Tuning a minibinder against a bacterial peroxiredoxin

The target is a peroxiredoxin from Pseudomonadota, or possibly one domain of it: MNKKKLLIIMSNSDPAKPDGCYAPLFQATVAAALSHDVEVVFTGVSGQLAIAGTAENVEINLESHRTIYDIIKEAHSAGVTFKACNTSLEMAGKELIVELEEKVGAAYVIGEAMDENTLTFTY

The starting design is a 70-residue minibinder: SRYLRDALALILRKAREGDDEKVDRLWKALQPFMKDFPSEEVEELEQTPEFKQARRAHARAARGIAARAS

The site on the target has a largely hydrophobic helical face (Y22, A23, F26, T29, V30, A33, L34), with acidic D19 at one end. Beside it lie a mostly polar loop (I60, N61, E63, S64, R66) and the helical residues I71 and E74. The structures and outcomes below are all computed, so experiments might tell a different story. Each step mutates the current lead, which is initially the starting design.

Step 1 is D6E in binder helix 1, and it ranks lower. Neither side chain makes a lasting contact with the target. Elsewhere, some hydrophobic contacts shift and backbone hydrogen bonds to target N61 and R66 are lost, but nothing at position 6 itself explains the result.

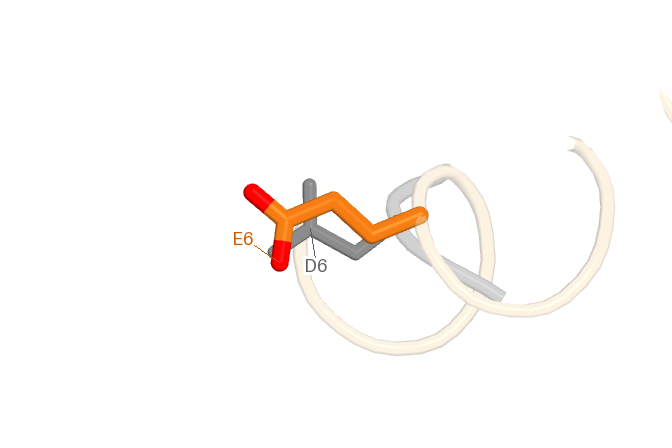
D6E, with the old side chain gray and the new one orange; target residues are blue in close-ups, though none is near enough to appear here. Throughout, dashed lines are the polar contacts of just the one model drawn; some don't hold up in repeat predictions, and the text doesn't count them.

Step 2 combines Y3R in helix 1 with F37Y in the loop after helix 2, and predicted binding is improved. Arginine keeps the tyrosine's contacts with target Y22, A23 and F26 and adds a salt bridge to D19. Binder Y37 retains a backbone hydrogen bond to target N61 but no longer rests against Y22. The salt bridge is a plausible source of the gain, though neither mutation is tested alone. Both go into the current lead.

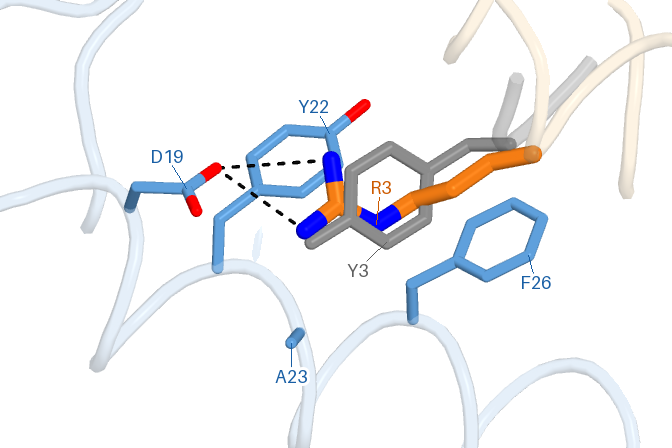
Y3R with target D19, Y22, A23 and F26.

Step 3, P38V in the same binder loop, is predicted to be very harmful. The proline only grazes target N61 and E63, yet the valine variant cannot be placed reliably on the target. Proline's restricted backbone may hold the neighboring residues in position.

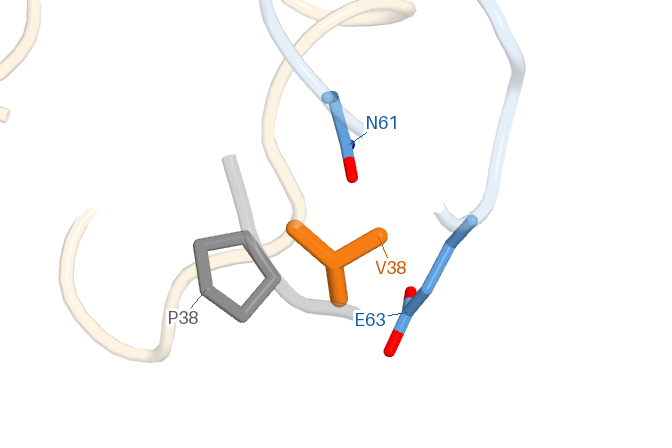
P38V laid onto the earlier design's pose, near target N61 and E63.

Step 4 pairs R3F with S39P in helix 3 and is expected to reduce affinity. Phenylalanine covers the same patch as arginine but cannot form the salt bridge to target D19. Proline, which has no amide hydrogen, loses the serine's backbone hydrogen bond to target E63. Either loss could matter.

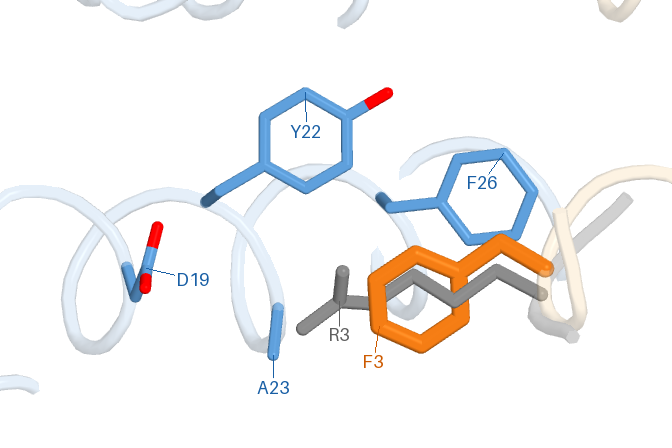
R3F with target D19, Y22, A23 and F26.

Step 5 makes D36E in helix 2, which ranks far lower. The aspartate hydrogen bonds to target Y22, lies against I60 and forms a salt bridge with R66. With glutamate, no credible binding mode emerges. The charge is the same, so the extra methylene probably spoils a close geometric fit.

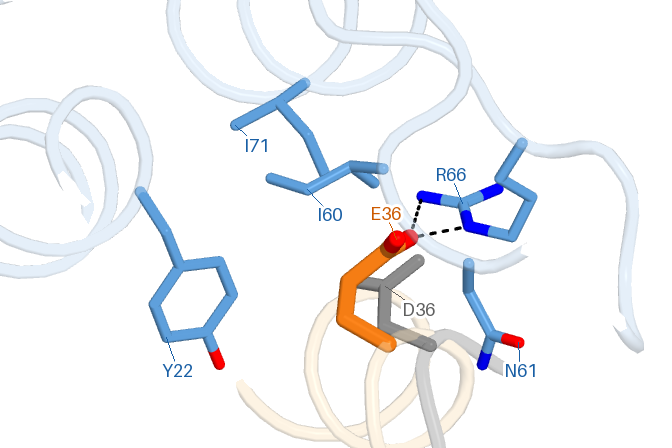
D36E with target Y22, I60, N61, R66 and I71.

Step 6, F33Y in helix 2, is predicted to weaken binding greatly. The phenylalanine sits among target Y22, F26, T29 and I71. Tyrosine keeps most of that and hydrogen bonds to T29, while binder R3 loses its salt bridge. The new bond may not repay the cost of taking a hydroxyl out of water into a mostly nonpolar pocket.

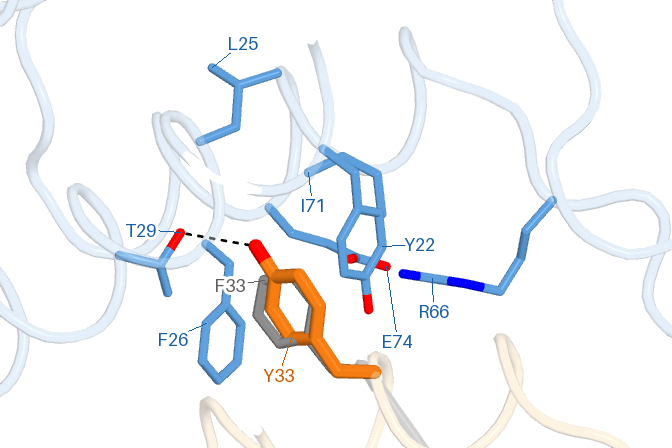
F33Y with target Y22, L25, F26, T29, R66, I71 and E74.

Step 7 brings L26V and K35D, both in helix 2, and predicted binding is reduced. Valine still reaches target A33 and L34. The lysine lies along target R66 and makes backbone hydrogen bonds to N61 and S64, whereas aspartate only skims that loop. Binder P32 also loses its bond to target R66. A looser hold on the loop is a likely cause, though the smaller valine may contribute.

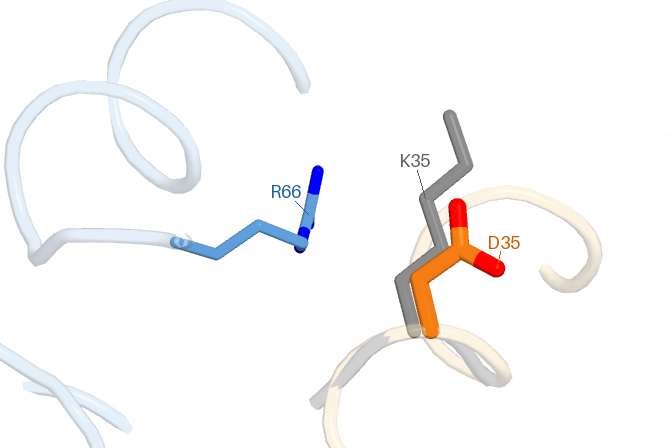
K35D beside target R66.

Step 8 is L30Y in helix 2, and it is predicted to be harmful. The leucine makes only glancing contact with target F26, and tyrosine finds no steady partner. The larger ring adds no interface, but the contacts do not really explain the drop.

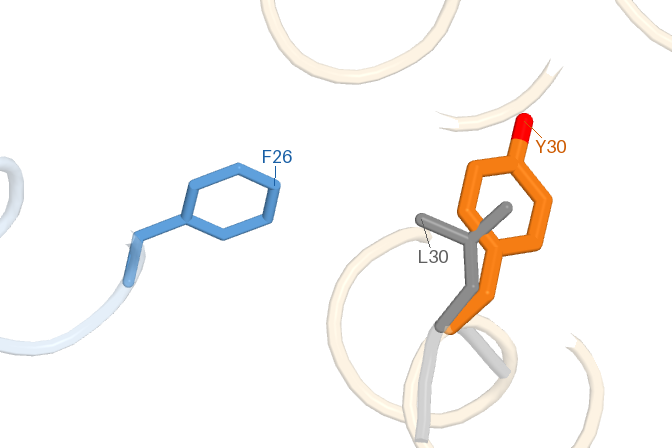
L30Y beside target F26.

Step 9, L26I with K35E, ranks lower. Isoleucine preserves the contacts with target A33 and L34. Glutamate stays against target R66 without forming a salt bridge, and the backbone bonds from position 35 to target N61 and S64 disappear. As in step 7, an acid near R66 brings no evident benefit, although the accompanying β-branched residue, less suited to a helix than leucine, could share the blame.

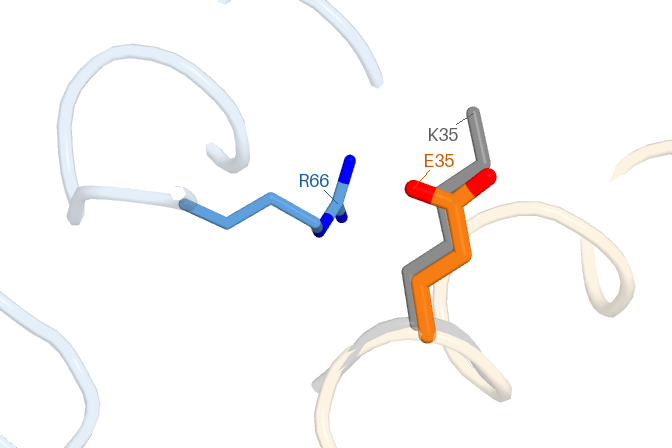
K35E beside target R66.

Step 10 introduces A7V in helix 1 and D24L in helix 2, and is expected to enhance affinity. Alanine hardly reaches target F26, while valine sits against the ring. Position 24 has no steady target contact before or after. Binder Y37 now leans on and hydrogen bonds to target Y22, while binder F33 gives up its contacts with Y22 and I71. Better coverage of target F26 may help, as may leucine's greater helix propensity compared with aspartate, but the effects cannot be separated. Both mutations join the current lead.

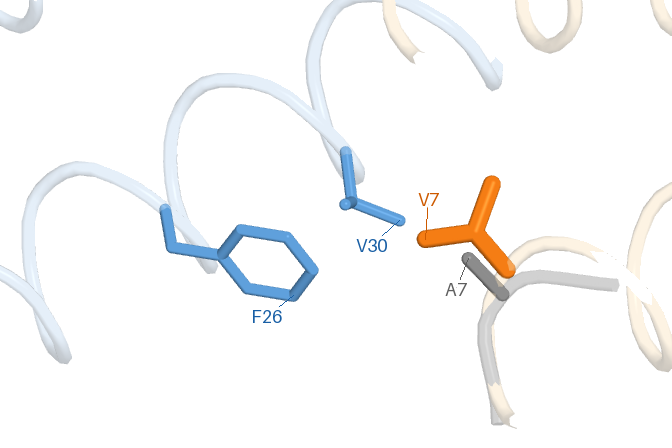
A7V with target F26 and V30.

Step 11 puts R3V and L10K into helix 1, and predicted binding is sharply reduced. The variant has no dependable pose, so only the old contacts offer clues. Valine cannot replace the arginine's salt bridge to target D19, and lysine puts a charge where binder L10 meets the hydrophobic target L34.

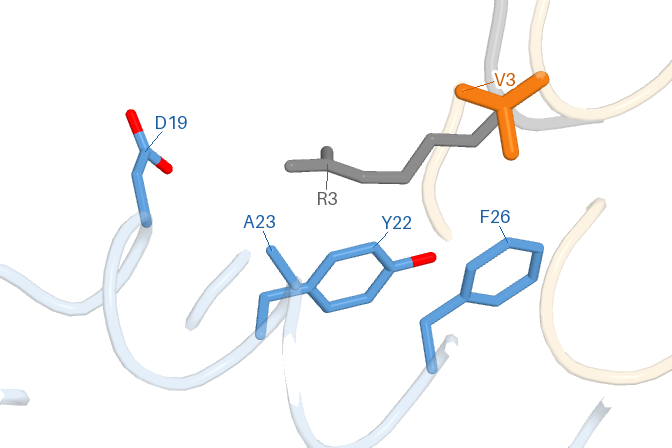
R3V with target D19, Y22, A23 and F26.

Step 12, P38L, ranks far lower. As with valine, no convincing complex is found, despite how little the proline touches target N61 and E63. The same result from two different hydrophobic replacements supports the idea that proline shapes the binder's loop.

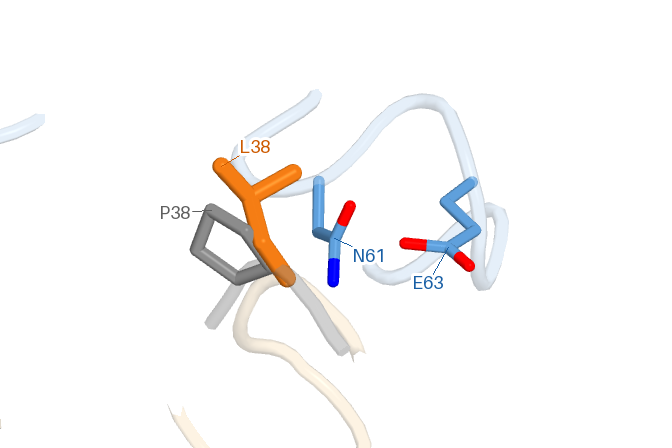
P38L laid onto the earlier design's pose, near target N61 and E63.

Step 13 combines K22Y and F33Q in helix 2 and is predicted to be very harmful. The new tyrosine contacts target L34, just as the lysine does. Glutamine keeps target F26 but loses T29, and binder L26 slips off target A33. The polar side chain at position 33 is the likelier cause, given step 6, but it is not isolated here.

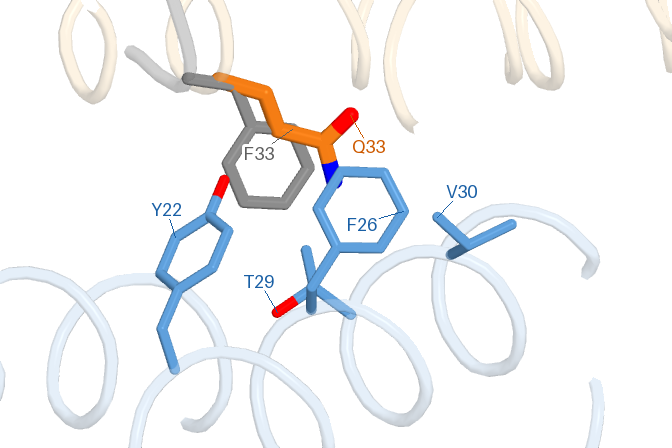
F33Q with target Y22, F26, T29 and V30.

Step 14, R3L with K35H, is expected to reduce affinity greatly. Histidine reproduces the lysine's contacts with target N61, S64 and R66. Leucine stays on target Y22 and F26 but loses A23 and the D19 salt bridge. The visible losses point to position 3, without clearing the histidine.

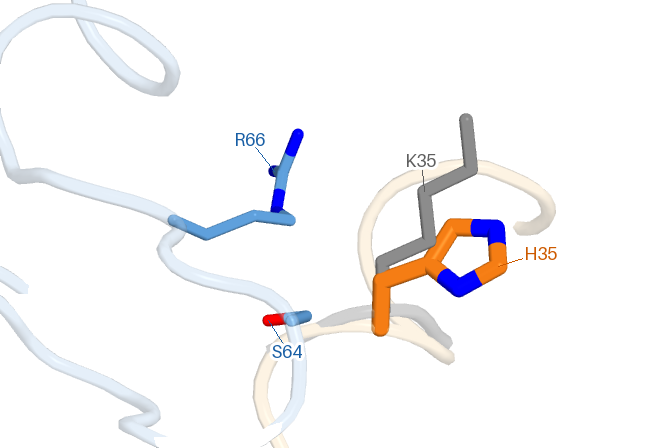
K35H with target S64 and R66.

Step 15 is P32N in helix 2, and it is predicted to strengthen binding. Both residues touch target E74 and make a backbone hydrogen bond to R66, so the differences lie elsewhere. Binder K14 now reaches target L34 and binder F33 reaches target V30, although binder K35 comes close to the like charge of target R66. Removing a proline may let the helix settle better against the target. P32N is kept in the current lead.

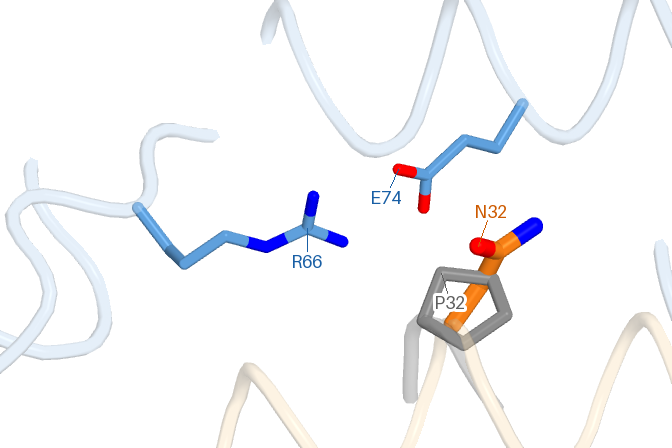
P32N with target R66 and E74.

Step 16 pairs R3F with D6Q and ranks lower. Phenylalanine keeps only target F26, giving up Y22 and the salt bridge to D19, while position 6 remains out of contact. This echoes step 4 and suggests that an aromatic ring is no substitute for arginine here, though step 1 shows that position 6 can matter too.

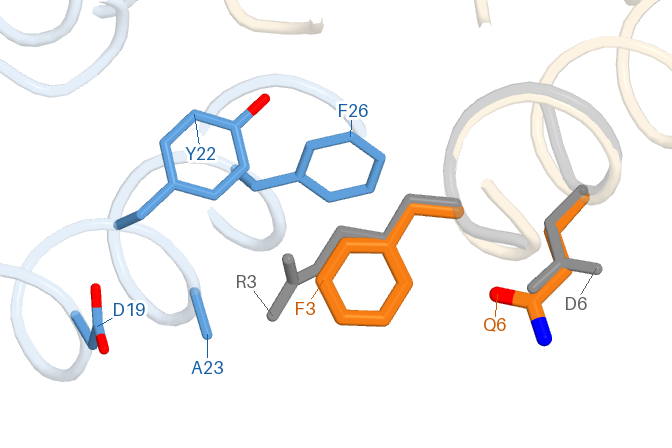
R3F and D6Q with target D19, Y22, A23 and F26.

Step 17 makes L26Y and F33L, and predicted binding is greatly reduced. In the current lead, binder L26 covers target A33 and L34, and binder F33 covers target F26, T29 and V30. The variant's placement is too uncertain to read contacts from. Tyrosine may be too bulky for the first patch, leucine too small for the second, or both.

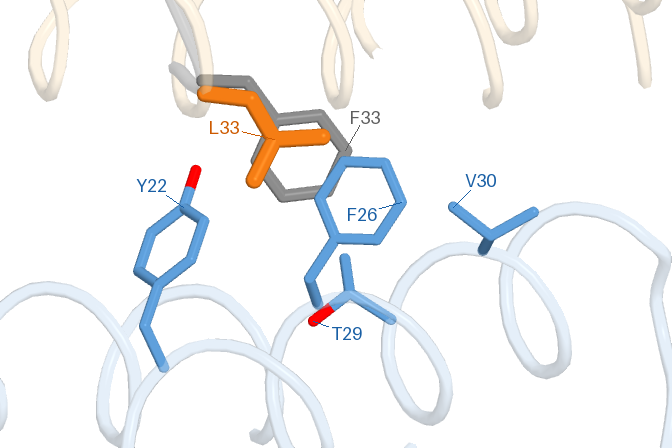
F33L laid onto the earlier design's pose, with target Y22, F26, T29 and V30.

Step 18, F33V with S39N, is predicted to weaken binding severely. Valine reaches target F26 but not T29 or V30, and asparagine loses the serine's backbone and side-chain hydrogen bonds to target E63. Backbone bonds to target N61, S64 and R66 also go. A new salt bridge from binder K35 to target E74 apparently cannot offset losses on both the helical face and the loop.

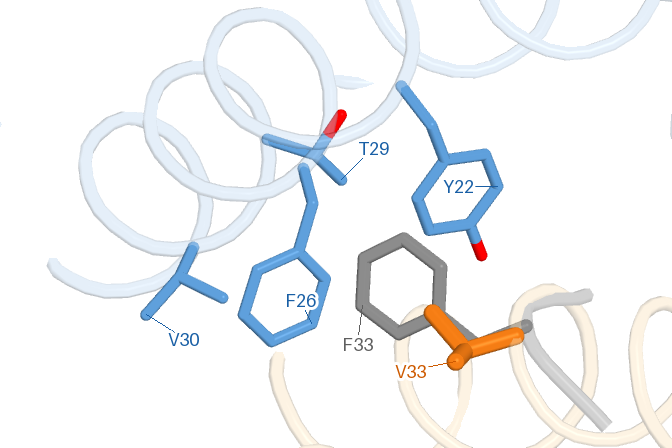
F33V with target Y22, F26, T29 and V30.

Step 19 combines K22Q with D36G and ranks far lower. Glutamine stays on target L34 and adds a hydrogen bond to its backbone. Glycine takes over binder K35's backbone bond to target N61, but loses the aspartate's interactions with Y22, I60 and R66, and may loosen the helix. Together with step 5, this makes the loss of D36 the more probable cause.

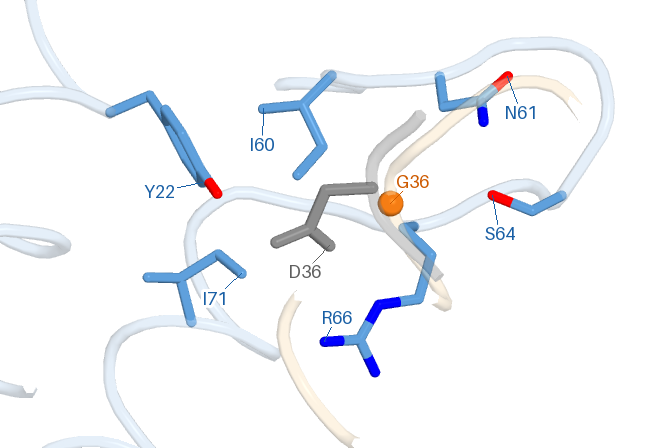
D36G with target Y22, I60, N61, S64, R66 and I71.

The best design overall is the lead from step 15, carrying Y3R, A7V, D24L, P32N and F37Y. It ranks far higher than the start, and its interface is predicted with confidence. Its sequence is: SRRLRDVLALILRKAREGDDEKVLRLWKALQNFMKDYPSEEVEELEQTPEFKQARRAHARAARGIAARAS

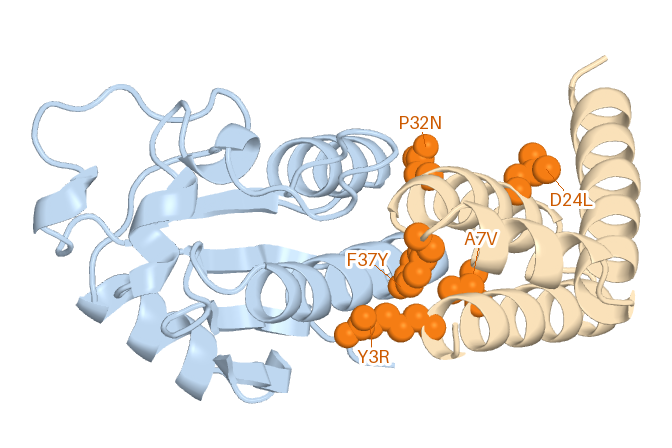
The final complex, with the target pale blue, the binder pale orange and side chains that differ from the start as orange spheres.

On the target's helical face, the predictions favor closely fitted hydrophobic side chains: phenylalanine at binder position 33 against target F26, T29 and V30, valine at 7 against target F26, and leucine at 26 against target A33 and L34. At position 3 they favor arginine, which lies along that face and pairs with target D19. The evidence for positions 3, 7 and 26 comes only from paired mutations.

Along the target's loop, they favor aspartate at binder position 36, linking target Y22 and R66, and backbone hydrogen bonds from binder N32, K35, Y37 and S39. Asparagine is preferred to proline at helical position 32, whereas proline is preferred at loop position 38 despite its minimal contact. The predictions argue against lengthening or removing the D36 side chain, putting a polar or smaller residue at 33, or replacing P38 with valine or leucine. More tentatively, they also disfavor a hydrophobic residue at 3, an acid at 35 and the loss of serine at 39.